Side-chain substitutions in an antibody Fv modelled against a B3 domain-containing protein

The starting design is an antibody Fv placed against a B3 domain-containing protein from Corchorus olitorius. All structures and outcomes here come from structure prediction, and binding has not been measured.

Target: MPENFRKCIEELGGIDINLVMHKVIYDTDLSKTHSRLSMTIKKFLNKFFSDDEERKFMRDKESKEVKLVEPCLRVSKVNMTSWLIGGSDAFVFNNQWNQIVVNNPDTLKTMAIFQIWSFWVPRQLEKPDLGFALIKVGDVPDKESDVKS

Starting design: VH: DVQLQESGPSLVKPSQTLSLTCSVTGDSITSARRSWIRKFPGNRLEYMGYVDFDGDTSYNPSLKSRISITRDTSKNQYYLDLNSVTTEDTATYYCANVFGRYWGQGTLVTVSA VL: DIVLTQSPATLSVTPGNSVSLSCRASQSVSKNLHWYQQKSHESPRLLIKFANELESGIPSRFSGSGSGTDFTLSINSVETEDFGMYFCQQLSRYSITFGGGTKLEIK

Binder residues carry the prefix H: for the heavy chain or L: for the light, while target residues have none. Numbering is sequential along each chain and follows no antibody scheme.

The Fv spans a target helix, the loop after it, neighbouring strands and a second loop running from Pro122 to Pro128. At the helix, H:Arg101 forms salt bridges with Glu10 and Glu11, L:Lys49 with Glu10, and L:Glu53 with Arg6. CDR-H2 reaches the strands, pairing H:Asp52 with Lys67 and H:Asp54 with Lys77, and joins CDR-L3 in holding the second loop. Each mutant is compared with the reference, the best design up to that point.

1. H:Val98Ile, in CDR-H3, leaves the modelled interaction about the same. Valine rests against Gly13, whereas isoleucine only grazes Glu11, Leu12 and Gly13. Elsewhere, H:Tyr47 comes to pack on Gln124, and the L:Ile96 backbone loses its hydrogen bond to that residue. The extra carbon appears to find little to grip, and the starting design remains the reference.

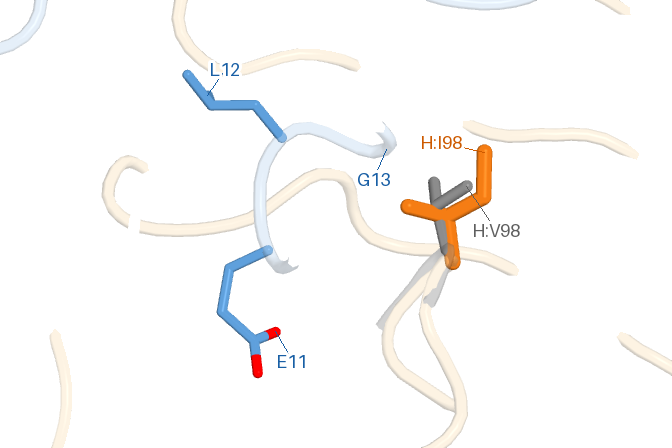
H:Val98Ile beside target Glu11, Leu12 and Gly13, with the old side chain in gray, the new one in orange and target residues in blue. In every panel, a dashed line is a polar contact in that particular model; the text goes by what most predictions agree on, which may be fewer bonds.

2. With H:Ser58Asn, in CDR-H2, the modelled interaction gets stronger. Serine hydrogen-bonds to the backbone of Gln124; asparagine keeps that bond and also packs against Arg123 and Gln124. Nearby, H:Tyr50 switches its hydrogen bond from the Pro122 backbone to Arg123, H:Pro61 gains contact with Gln124, and the backbones of H:Thr57 and L:Ile96 lose their bonds to this loop. The longer amide probably helps by covering more of the loop while remaining polar. This mutant becomes the reference.

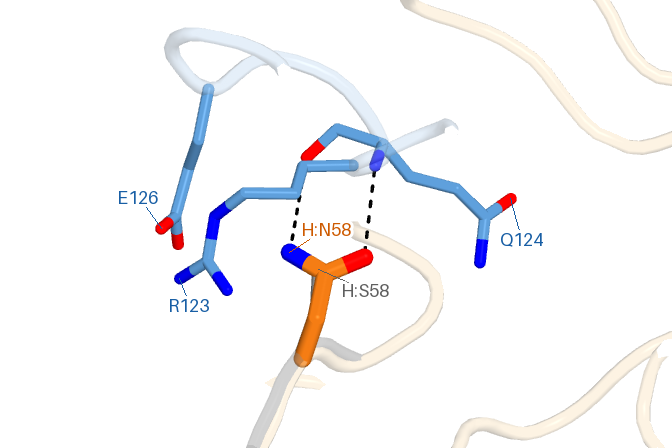
H:Ser58Asn with target Arg123, Gln124 and Glu126.

3. The modelled interaction becomes much weaker with L:Arg93Ile, in CDR-L3. Arginine forms a salt bridge with Asp16, packs on Trp120 and Pro128, and makes a backbone hydrogen bond with Arg123. Isoleucine preserves the packing and the backbone bond but cannot pair with the acid. L:Asn32 also loses a bond to the Asp16 backbone, and some heavy-chain packing lapses. Leaving Asp16 without its positive partner is the likely main cost, and arginine stays.

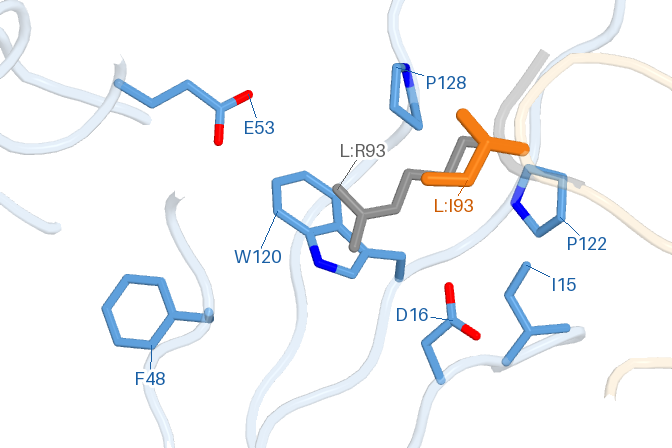
L:Arg93Ile with target residues including Asp16, Trp120 and Pro128.

4. H:Arg33Val, in CDR-H1, strengthens the modelled interaction. Arginine forms a salt bridge with Asp129, packs on Val121 and bonds to the Pro122 backbone, but it also lies close to the positive Lys67 and Arg123. Valine retains only the packing on Leu12 and the backbone bond with Glu11. H:Tyr50 returns to the Pro122 backbone, and H:Thr57 recovers its bond to Arg123. Relief from charge repulsion and crowding plausibly outweighs the lost contacts, so even a salt bridge may not repay an awkward setting. This mutant, which also carries H:Asn58, is the new reference.

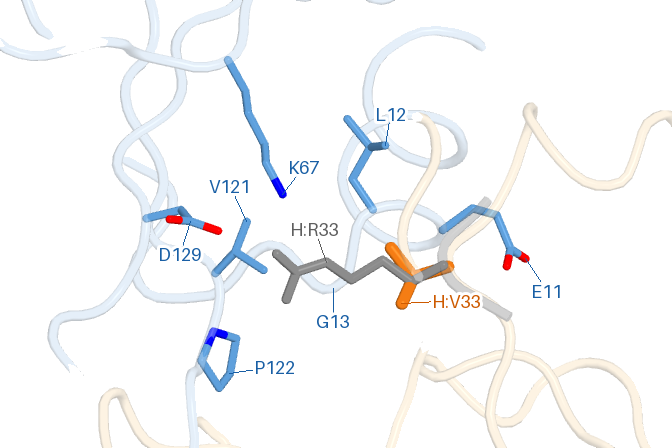
H:Arg33Val with target residues including Glu11, Leu12, Lys67 and Asp129.

5. H:Phe99Arg, in CDR-H3, makes no appreciable difference to the modelled interaction. Both side chains lie against Glu10, and arginine adds hydrogen bonds to the backbone at Gly13 and Gly14. These may merely repay the cost of ordering a flexible, charged side chain and removing it from water. Phenylalanine is retained.

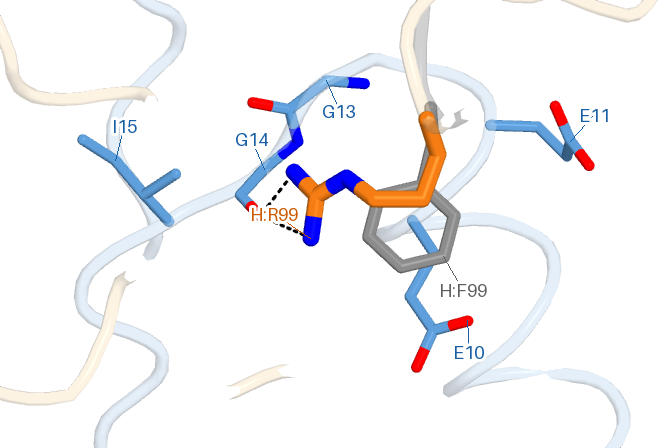
H:Phe99Arg with target Glu10, Glu11, Gly13, Gly14 and Ile15.

6. When H:Val98Lys is introduced in CDR-H3, the modelled interaction gets weaker. In the reference, valine only brushes Glu11, Leu12 and Gly13. Lysine packs on Gly13 and bonds to the Pro122 backbone, while H:Pro61 loses contact with Gln124. The added contacts do not explain the decline, but lysine gains no salt bridge, and an unpaired charge could be costly where uncharged valine and isoleucine are both tolerated. The substitution is dropped.

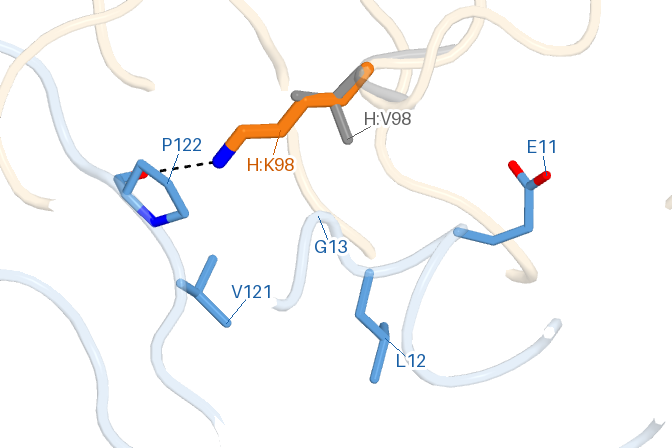
H:Val98Lys with target Glu11, Leu12, Gly13, Val121 and Pro122.

7. L:Arg93Ser, in CDR-L3, weakens the modelled interaction. Serine keeps the backbone bond with Arg123 and the contact with Pro128, but gives up the Asp16 salt bridge and the packing on Trp120. Since isoleucine also fails to replace arginine despite reaching Trp120, the shared loss of the salt bridge is the likeliest cause. Serine's smaller penalty, against a different reference, is not clearly explained by the contacts. Arginine is kept.

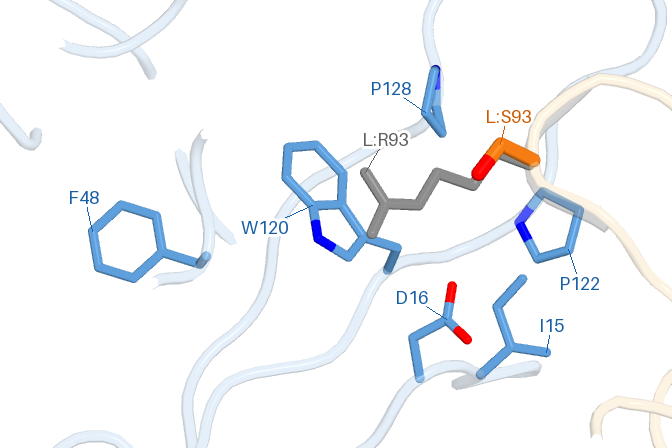
L:Arg93Ser with target residues including Asp16, Trp120 and Pro128.

8. After L:Tyr94Val, in CDR-L3, the modelled interaction is essentially unchanged. The packing of tyrosine against Glu126 and Pro128 disappears, while the backbone hydrogen bond with Leu125 survives. This suggests that the main chain matters more here than the ring. The reference stands.

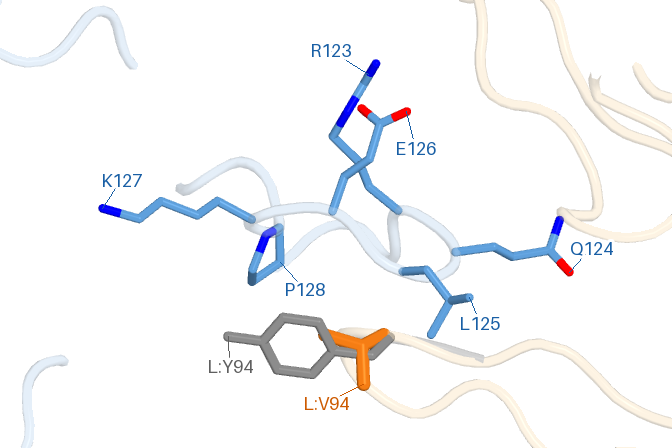
L:Tyr94Val beside the target loop from Arg123 to Pro128.

9. H:Phe53Val, in CDR-H2, holds the modelled interaction at about the same level. Phenylalanine lies across Lys67, Val75 and Lys77, whereas valine touches Leu12 instead. H:Asp54 gains a salt bridge with Lys67, and H:Asp56 loses both its bridge to Arg123 and its unfavourable closeness to Asp129. These shifts may roughly cancel, and the mutant is not carried forward.

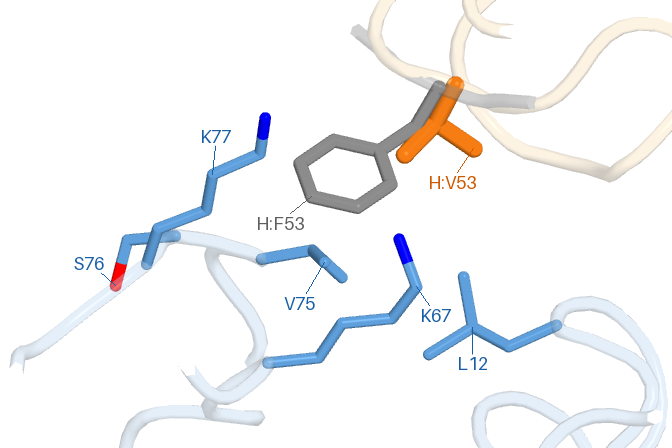
H:Phe53Val with target Leu12, Lys67, Val75, Ser76 and Lys77.

10. The modelled interaction scarcely moves with H:Phe53Ile, at the same CDR-H2 position. Isoleucine keeps the contact with Val75 and reaches Leu12, but leaves Lys67 and Lys77. Two pairs of like charges also separate, H:Asp56 from Asp129 and L:Glu53 from Glu10, with no evident net benefit. The site seems to accept nonpolar side chains of several sizes, and phenylalanine remains.

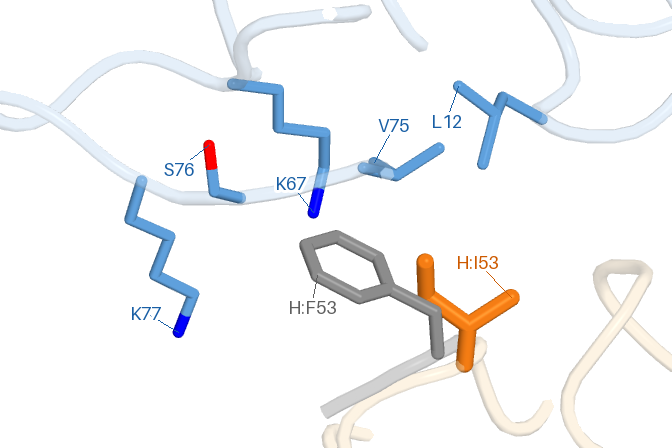
H:Phe53Ile with target Leu12, Lys67, Val75, Ser76 and Lys77.

11. L:Ser92Ile, in CDR-L3, has little effect on the modelled interaction. Either side chain only skims Ile15 and Pro122, so the added hydrophobic bulk apparently finds nothing to fill. The neighbouring L:Tyr94 loses its packing on Glu126 and Pro128, which again seems dispensable. Serine stays.

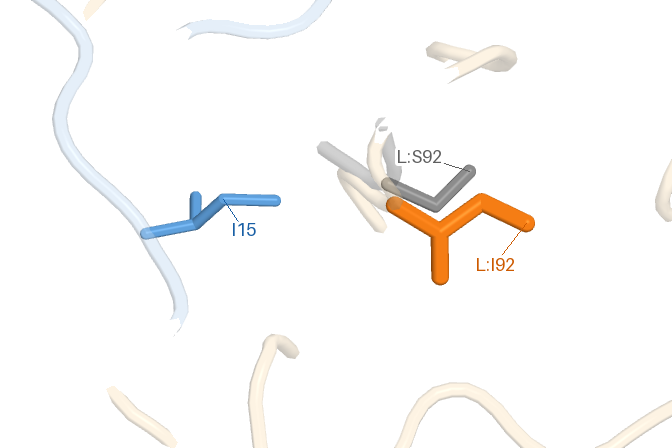
L:Ser92Ile beside target Ile15.

12. With L:Leu91Val, in CDR-L3, the modelled interaction is neither clearly stronger nor clearly weaker. Leucine packs on Pro122, and valine touches both Pro122 and Ile15. Either aliphatic side chain appears adequate for this nonpolar patch, and leucine is retained.

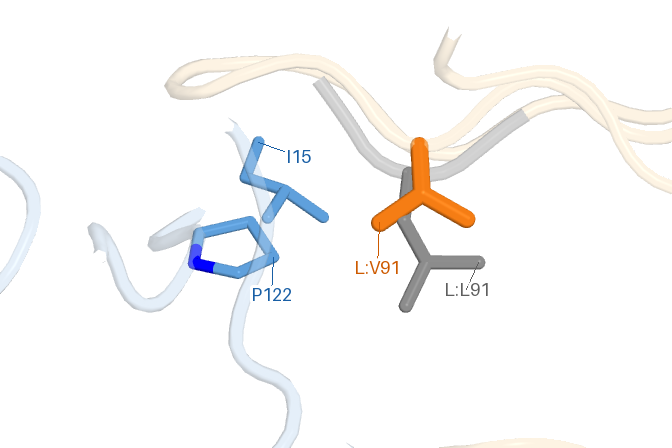
L:Leu91Val with target Ile15 and Pro122.

13. L:Asn32Leu, in CDR-L1, leaves the modelled interaction much as it is. Leucine maintains the packing on Ile15 but cannot make asparagine's hydrogen bond to Asp16, and elsewhere H:Asp54 comes near the like-charged Glu65. The hydrogen bond seems less important than the salt bridge from L:Arg93 to the same aspartate. The reference is unchanged.

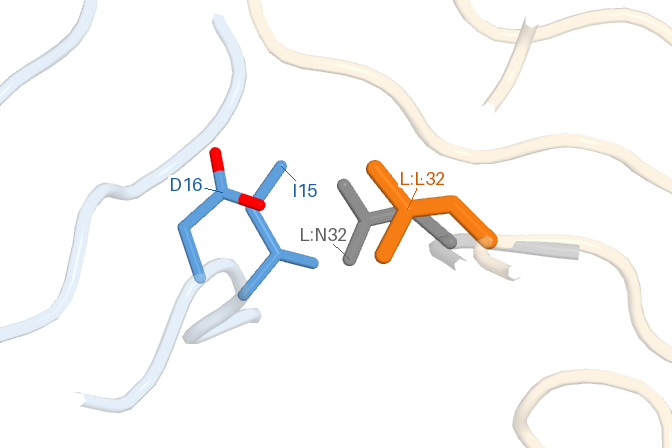
L:Asn32Leu with target Ile15 and Asp16.

14. The modelled interaction stays about level with H:Asp56Gln, in CDR-H2. Aspartate pairs with Arg123 but sits near the negative Asp129, while neutral glutamine makes only glancing contact with Arg123. Removing an attraction together with a repulsion probably comes out even, and aspartate is kept.

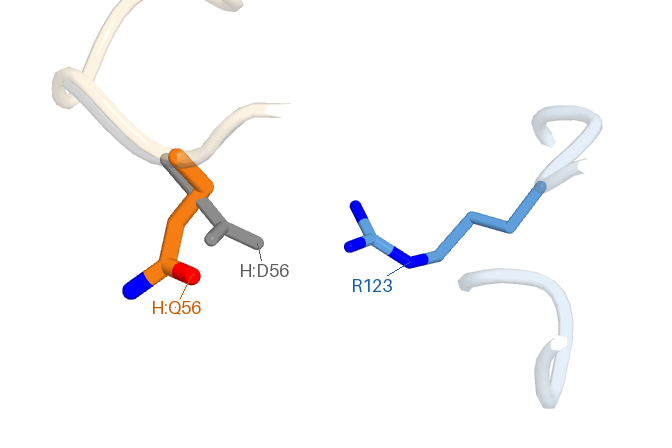
H:Asp56Gln beside target Arg123.

The best design overall carries H:Arg33Val/H:Ser58Asn. Its modelled interaction is much stronger than that of the starting design, and its interface is predicted with confidence. In this model H:Asn58 also hydrogen-bonds to Glu126.

Final design: VH: DVQLQESGPSLVKPSQTLSLTCSVTGDSITSAVRSWIRKFPGNRLEYMGYVDFDGDTNYNPSLKSRISITRDTSKNQYYLDLNSVTTEDTATYYCANVFGRYWGQGTLVTVSA VL: DIVLTQSPATLSVTPGNSVSLSCRASQSVSKNLHWYQQKSHESPRLLIKFANELESGIPSRFSGSGSGTDFTLSINSVETEDFGMYFCQQLSRYSITFGGGTKLEIK

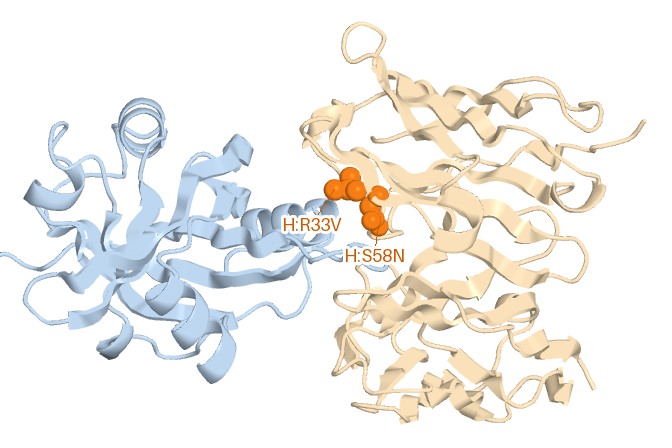
The whole final complex, with the target in pale blue, the binder in pale orange and the side chains that differ from the start as orange spheres.

Against this target, the predictions favor arginine at L:93 to pair with Asp16, asparagine at H:58 to cover and bond to the loop around Gln124, and a compact nonpolar residue such as valine at H:33 against Leu12. Backbone hydrogen bonds to Glu11, Arg123 and Leu125 persist through side-chain changes and appear to set the binder's position. The salt bridges to Arg6, Glu10, Glu11, Lys67 and Lys77 are also retained, although the binder residues making them are untested.

Positions H:53, H:56, H:99, L:32, L:91, L:92 and L:94 tolerate the replacements tried without a clear gain, and H:98 accepts valine or isoleucine. The predictions disfavor removing the positive partner of Asp16, placing lysine at H:98, and keeping arginine at H:33, close to the target's Lys67 and Arg123.